The target was the delta subunit of bacterial ATP synthase, the enzyme that makes ATP using an ion gradient across a membrane. The site was a mostly helical surface, with hydrophobic side chains bordered by charged and polar ones, some of them in adjoining loops.

Target sequence: MAEKVTIARPYAKAAFEFAREHGALARWSDFLANASAIVTDDRVAKLLLSPRVMPADLVEVIAGVCADSSGESPDKSANETLDEPMSNFLETLAHNRRLALLPQVAAIFETLRADVENIADVQVTSAMVLDDVQRTRLRDALAKRLKREVRLHVDIDPSLIGGAIVRCGDFVIDGSLKARLQRLATELTH

The binder was a nanobody of 125 residues, starting from this sequence: QVQLQESGGGLVQAGGSLRLSCTTSGFTSKPALISWFRQAPGEEREFVGAIIPRSGSTDYADSVKGRFTISRDNAKNTFYLQMNSLKTEDTAVYYCAALTFPRNPGGGRVPVQYWGQGTQVTVSS

Predicted complex (target, then binder):
Amino acid sequence: MAEKVTIARPYAKAAFEFAREHGALARWSDFLANASAIVTDDRVAKLLLSPRVMPADLVEVIAGVCADSSGESPDKSANETLDEPMSNFLETLAHNRRLALLPQVAAIFETLRADVENIADVQVTSAMVLDDVQRTRLRDALAKRLKREVRLHVDIDPSLIGGAIVRCGDFVIDGSLKARLQRLATELTH
Amino acid sequence: QVQLQESGGGLVQAGGSLRLSCTTSGFTSKPALISWFRQAPGEEREFVGAIIPRSGSTDYADSVKGRFTISRDNAKNTFYLQMNSLKTEDTAVYYCAALTFPRNPGGGRVPVQYWGQGTQVTVSS
């Protein structure tokens, strides 16, 4: 985990700086998210490990999917090619056998983008479903605490028993009932 | 609307050869990967091999390597599995599968895999 993030960071920073300089952050976000989805599929991931599949072949899979706009306007479908800088980026990762790091590259890119847009991406793992009112209250409370606009990403994990875990970058607030019970158990073993 | 149709199965003697075909139609998203699988009675479906349609590159399970070859016709709507030096353990229903990554309305892509109906291959000793 930490090794993959460390190796991915220079690639993510390079892509981010390029995309920012060319006003293409949204296009690169979409590209990296789609490329990440492709390489995380188990069937594609198996090919990433095969010594008989050349790096260029895997670039063709990713580039072909990312450039495919079938069902879009005819002009777009007729001339589907991936933007040259994006193709060069994939080829660089492929040459270094780092296509599997695309999920980490995408995640770091989004963090860098959020910092520029002054938006905090907050991961919330909740024991129970949050309705719109609860989401708004949580977002507003976090925005006040973080002094930034907040974008929530909510997952449900019933094993928390109750409450929620909130993550923003390296910062973690664990307000789950599971965590509270664990802290109480520690105090009672005194 | 999406259809995968296998053909070419049958009975063949051990040591013989057989060519299976997989005809594809109705795809709105181009397949990223075409694969062959097989399933013997009472067993789980087993990967046989795959082709990357865009580049033509192939990969195979160790059990069939050197004996089986996957290829594509010039019209790019039919894929073949050439099976040589067949063994009794190759007896199975053979399926082709197509992996696509259609764009969701929200902009992301998710994998969708389509399966054919299968064709029986029986290798007699």

Residues are numbered sequentially along each chain, not by an antibody scheme, and CDR1, CDR2 and CDR3 are the binder's variable loops. All structures and outcomes here are computed predictions, unverified by measurement.

Trial 1 introduced p.Ala32Asp in CDR1, and this binder was predicted to fall far short of the running best, then the starting design. The binder's Ala32 had rested lightly against target Val61 and Val65, whereas the aspartate variant could not be placed reliably on the target. A carboxylate probably paid heavily for shedding water beside valines that offered it no polar partner. Alanine stayed.

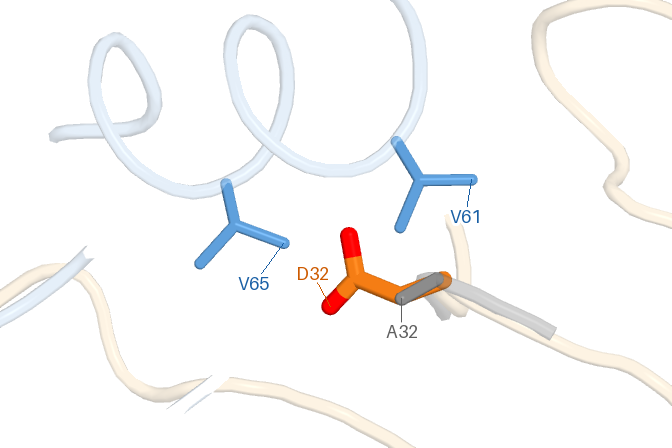
The p.Ala32Asp variant laid onto the earlier design's pose, with the old side chain gray, the new one orange, and target Val61 and Val65 blue. Each close-up shows one of several predicted models, with close polar atoms joined by dashes; a bond that most other predictions lack is treated as absent in the text.

In trial 2, p.Arg109Val in CDR3 likely made a tighter binder than the running best. The arginine had lain against target Asn34 and Val65 and hydrogen-bonded to the backbone of Val65 and Asp68. Valine gave up those side-chain bonds but kept the contact and the backbone hydrogen bond with Asn34. A compact hydrophobic residue may have suited this spot better than a long, charged one that was costly to immobilize. The mutation was carried forward.

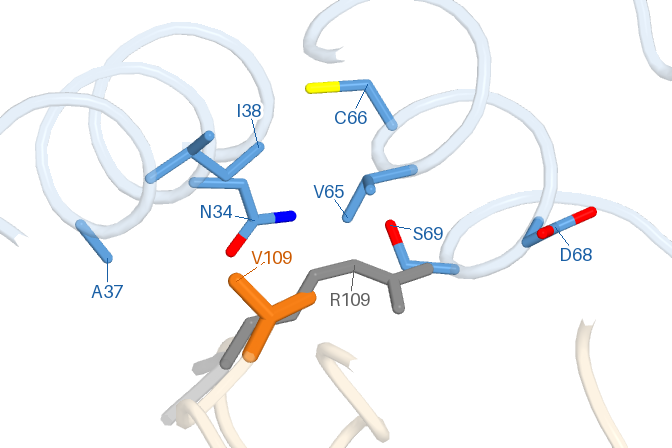
The p.Arg109Val mutation near target Asn34, Ile38, Val65 and Asp68.

Trial 3 combined p.Asp59Ile in CDR2 with p.Phe101Thr in CDR3, and for predicted binding the pair was severely detrimental. The binder's Asp59 had hydrogen-bonded to target Ser50, while its Phe101 had nestled among target Ile38, Asp41, Val44 and Val65. No trustworthy bound arrangement emerged for the variant. Isoleucine cannot make that hydrogen bond and threonine cannot fill the space of a ring, so either mutation could have been responsible. Both were dropped.

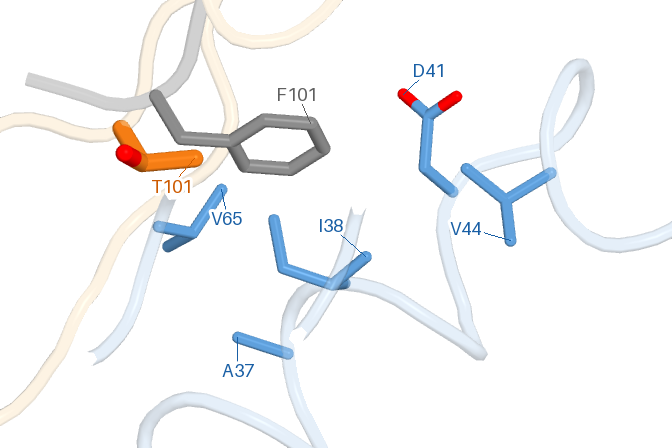
The p.Phe101Thr mutation among target Ile38, Asp41, Val44 and Val65.

In trial 4, p.Leu33His in CDR1 greatly destabilized the modelled complex. Leucine had touched target Arg43 and Leu47, while histidine kept only Leu47. A polar ring was probably a poor substitute for an aliphatic side chain against this hydrophobic neighbour. Leucine was retained.

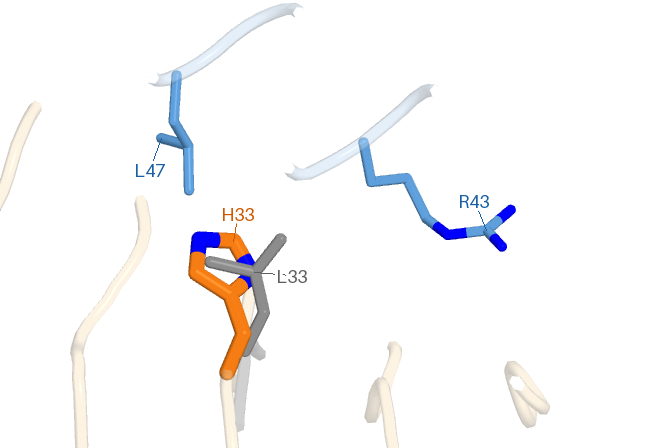
The p.Leu33His mutation beside target Arg43 and Leu47.

The binder of trial 5, with p.Ser57Asp in CDR2 and p.Val109Ile in CDR3, was predicted to underperform the running best by a wide margin. The binder's Ser57 had hydrogen-bonded to the target's Asp57, which happens to share its number. The new aspartate brought like charges together, and the binder's Ser55 also lost its hydrogen bond to that target residue. Isoleucine reached target Ala37 and Ile38 but lost the backbone hydrogen bond to Asn34. Repulsion was a plausible cause, though neither mutation was tested alone. Neither was kept.

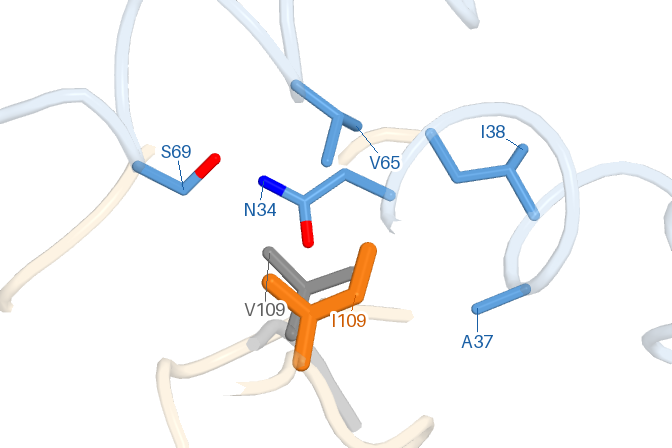
The p.Val109Ile mutation with target Asn34, Ala37 and Ile38.

In trial 6, p.Pro111His in CDR3 was strongly detrimental to computed binding. Proline had only grazed target Asp41 and Arg43, and histidine settled against Asp41 with a new hydrogen bond. Elsewhere, however, the binder lost the hydrogen bond from Ser55 to target Asp57 and the salt bridge from Arg103 to target Asp30. Proline restricts the backbone, so it may have held the loop in a shape worth more than the added bond. It remained in place.

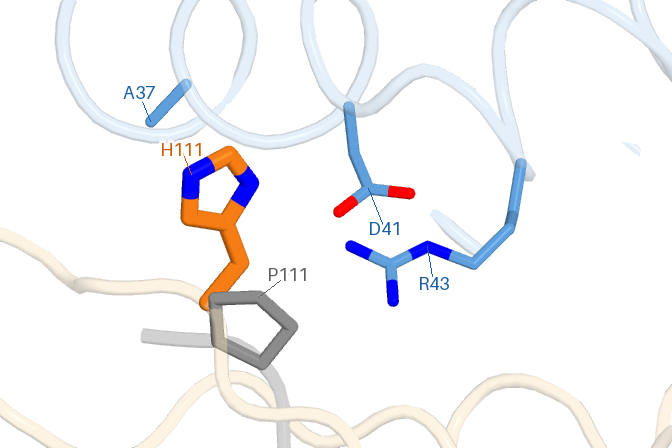
The p.Pro111His mutation near target Ala37, Asp41 and Arg43.

The predicted outcome of trial 7, p.Gly108Arg in CDR3, was a more stable complex. Glycine had merely brushed target Asn34, whereas arginine lay against Ala33 and formed a salt bridge with Asp30. The binder's Arg103 gave up its own bridge to Asp30 and hydrogen-bonded to the backbone of target Asp68. Adding a positive side chain near this acidic edge probably helped, and replacing a flexible glycine may also have steadied the loop. This variant became the running best.

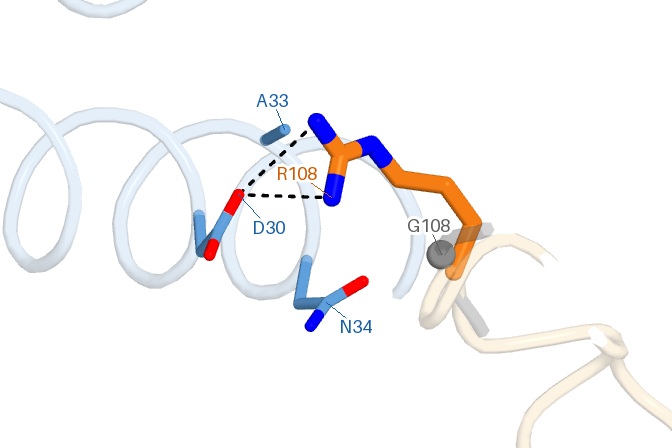
The p.Gly108Arg mutation with target Asp30, Ala33 and Asn34.

In trial 8, the binder with p.Ser57Met in CDR2 roughly matched the running best in predicted affinity. Methionine lost serine's hydrogen bond to target Asp57 but stayed against that residue and also reached Val53. The added hydrophobic contact may have offset the lost bond, which appeared not to be essential. Serine stayed.

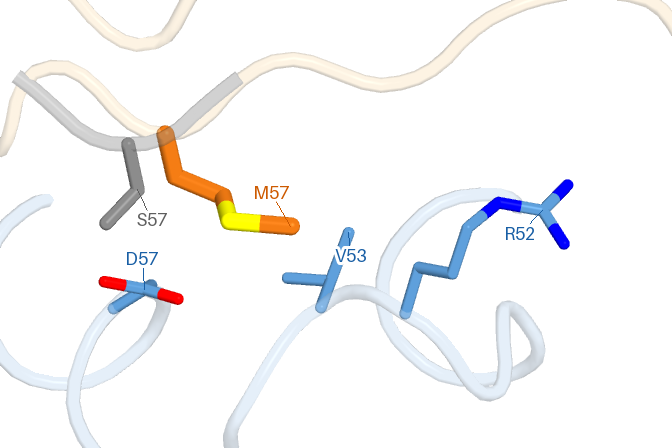
The p.Ser57Met mutation near target Arg52, Val53 and Asp57.

In trial 9, p.Val109Thr in CDR3 likely made a far looser binder. In the running best, valine touched both target Asn34 and Val65. Threonine preserved the interactions with Asn34 but lost Val65, and the binder's neighbouring Arg108 let go of target Asp30 and Ala33. Because threonine is nearly the same shape as valine, with a hydroxyl in place of a methyl, the result suggested that hydrophobic character mattered here. Valine was retained.

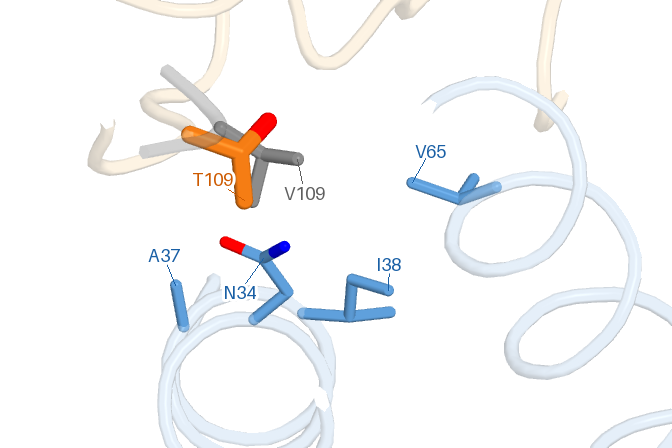
The p.Val109Thr mutation among target Asn34, Ala37, Ile38 and Val65.

Trial 10 brought p.Lys30Glu in CDR1, which was about neutral as far as predicted binding went. Lysine had made only glancing contact with target Asp68, and glutamate found no lasting partner. A salt bridge from the binder's Asp59 to target Arg52 also disappeared without evident cost. Tolerance of a charge reversal suggested that this position lay at the margin of the interface. The running best was unchanged.

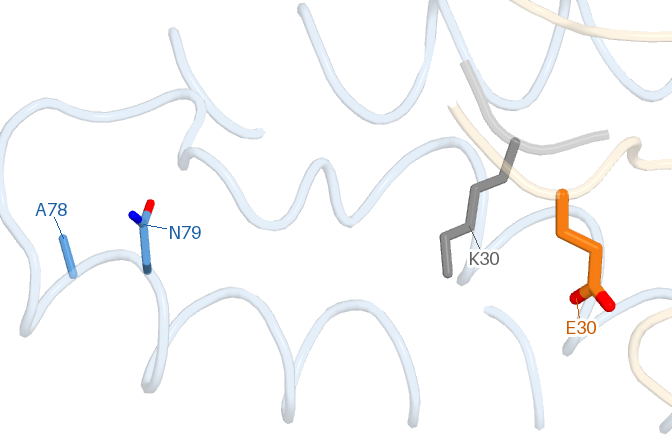
The p.Lys30Glu mutation with target Ala78 and Asn79.

In trial 11, p.Lys30Arg left the stability of the modelled complex essentially unchanged. Arginine preserved the positive charge and skimmed target Asn79 as well as Asp68, without engaging either firmly. This again fitted a peripheral position, and lysine stayed.

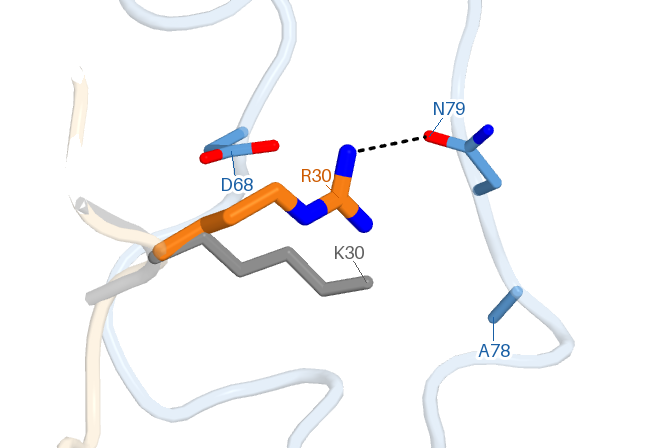
The p.Lys30Arg mutation with target Asp68, Ala78 and Asn79.

The binder of trial 12, with p.Leu99Ile in CDR3, was predicted to underperform the running best. Both isomers rested against target Arg43, so the local contacts did not explain the difference. The binder's Arg103 did lose its hydrogen bond to the backbone of target Asp68, hinting that branching closer to the main chain shifted the loop. The mutation was discarded.

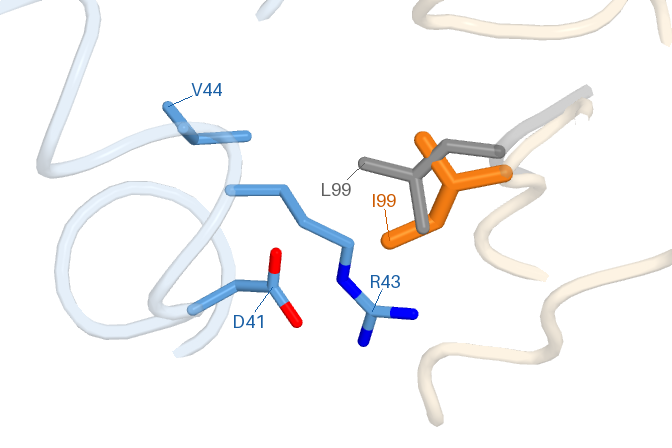
The p.Leu99Ile mutation near target Asp41, Arg43 and Val44.

Trial 13 paired p.Ala32Val in CDR1 with p.Arg54Ser in CDR2, which together likely made a tighter binder. Valine sat firmly against target Val61, which alanine had scarcely reached. Serine kept arginine's contact with target Glu60 but not Gly64, and the binder's Ser57 lost some close contact with target Asp57. Better hydrophobic filling at position 32 would fit the earlier result with aspartate, but the gain could not be assigned to either mutation alone. Both entered the running best.

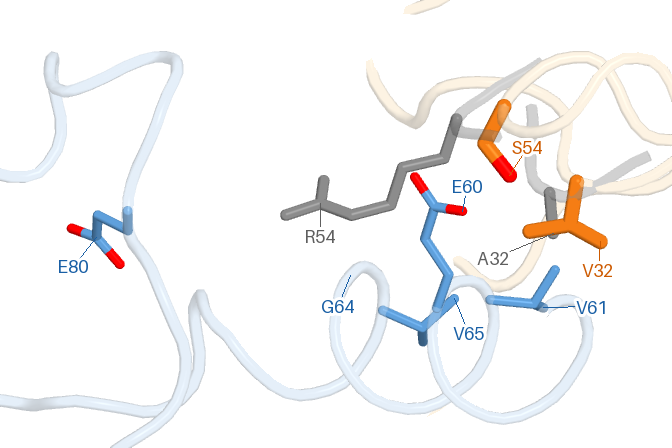
The p.Ala32Val and p.Arg54Ser mutations with target Glu60, Val61, Gly64 and Val65.

In trial 14, p.Leu33Ile in CDR1 and p.Ser54Lys in CDR2 were jointly about neutral for computed binding. Isoleucine kept leucine's contact with target Leu47 and added Val44. Lysine only brushed target Glu60 and Gly64, where serine had sat against Glu60, and it formed no salt bridge despite its charge. Each mutation may have been harmless, or a gain may have cancelled a loss. Neither was carried forward.

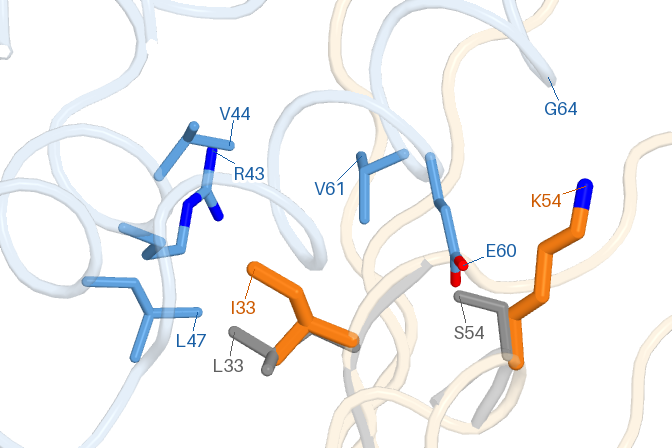
The p.Leu33Ile and p.Ser54Lys mutations with target Val44, Leu47, Glu60 and Gly64.

In trial 15, p.Arg108Lys in CDR3 left the predicted complex about as stable as before. Lysine lost the salt bridge to target Asp30 and the contact with Ala33, and only grazed Asn34. That particular bridge was therefore unlikely to be the whole explanation for trial 7. What arginine and lysine share, a positive charge and a backbone less flexible than glycine's, may have mattered more. Arginine stayed.

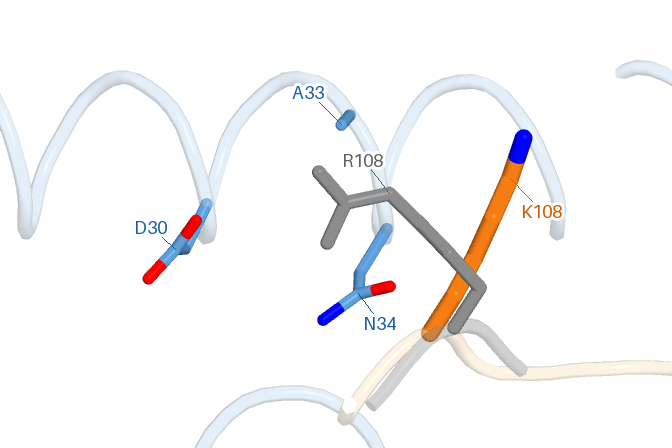
The p.Arg108Lys mutation with target Asp30, Ala33 and Asn34.

The binder of trial 16, with p.Ser55Gly in CDR2, was predicted to bind about as well as the running best. Serine had rested against target Asp57, while glycine made only faint contact with Asp57 and Glu60. The binder's Ser57 may have compensated, gaining contact with target Val53, a hydrogen bond to the backbone of Met54, and another from its own backbone to Asp57. The mutation was not kept.

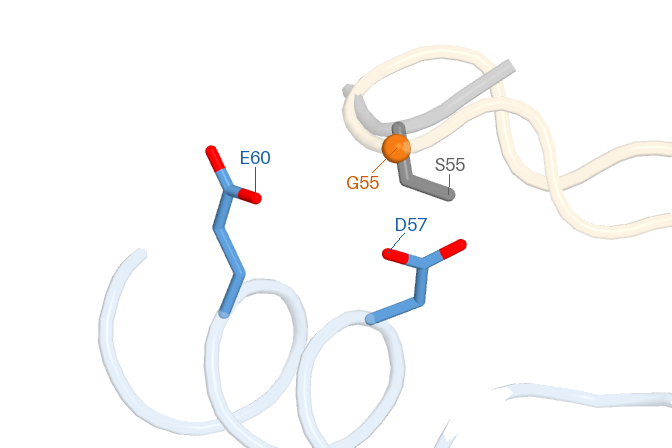
The p.Ser55Gly mutation beside target Asp57 and Glu60.

In trial 17, p.Ile52Tyr in CDR2 and p.Gly107Glu in CDR3 likely made a much looser binder. Isoleucine had lain against target Leu47 and glycine had made a backbone hydrogen bond to Asn34, but the variant had no dependable position on the target. Tyrosine may have been too bulky, or glutamate may have strained the loop or been repelled by target Asp30. The trial could not separate these possibilities, and both mutations were dropped.

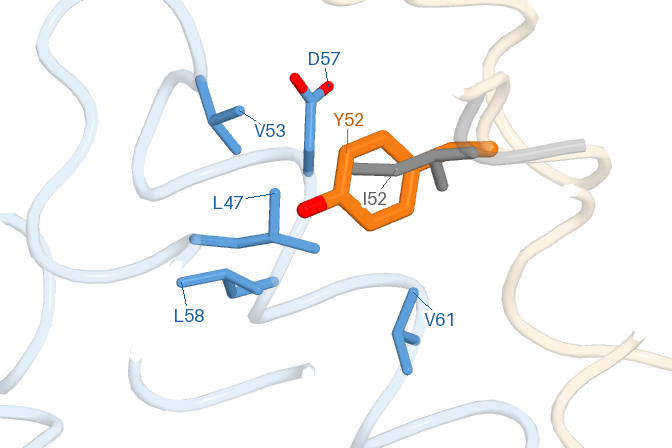
The p.Ile52Tyr mutation among target Leu47, Val53, Asp57, Leu58 and Val61.

The best design overall came from trial 13 and carried p.Ala32Val, p.Arg54Ser, p.Gly108Arg and p.Arg109Val. It was predicted to bind far better than the starting design, and its interface was modelled with confidence.

Final sequence: QVQLQESGGGLVQAGGSLRLSCTTSGFTSKPVLISWFRQAPGEEREFVGAIIPSSGSTDYADSVKGRFTISRDNAKNTFYLQMNSLKTEDTAVYYCAALTFPRNPGGRVVPVQYWGQGTQVTVSS

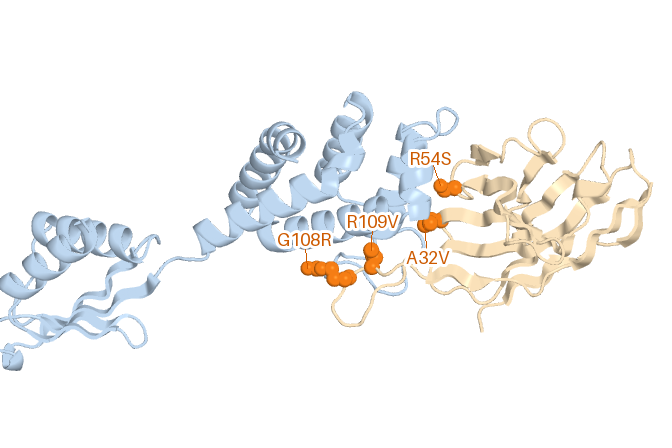
The whole final complex, with the target pale blue, the binder pale orange, and side chains that differ from the start as orange spheres.

Taken together, the predictions favored a binder that met the target's hydrophobic helical surface with well-fitted nonpolar side chains. The binder's Phe101 lay among target Ile38, Val44 and Val65, its Leu33 and Ile52 covered target Leu47, and its Val32 met target Val61, although the support for Phe101, Ile52 and Val32 came from paired mutations. Single mutations favored valine over arginine or threonine at binder position 109, leucine over isoleucine at 99, and proline over histidine at 111.

Around that core, the predictions favored arginine or lysine at binder position 108, near target Asp30. The best design also held backbone hydrogen bonds from Gly107 and Val109 to target Asn34, and polar links from Ser57, Asp59 and Gln113 to target Asp57, Ser50 and Arg43, respectively. Binder positions 30 and 55 tolerated the changes tried, and 57 accepted methionine. The predictions argued against charged or polar substitutes at 32, 33 and 109, against changes likely to disturb the shape of CDR3 and, less certainly, against an acidic residue facing the target's Asp57.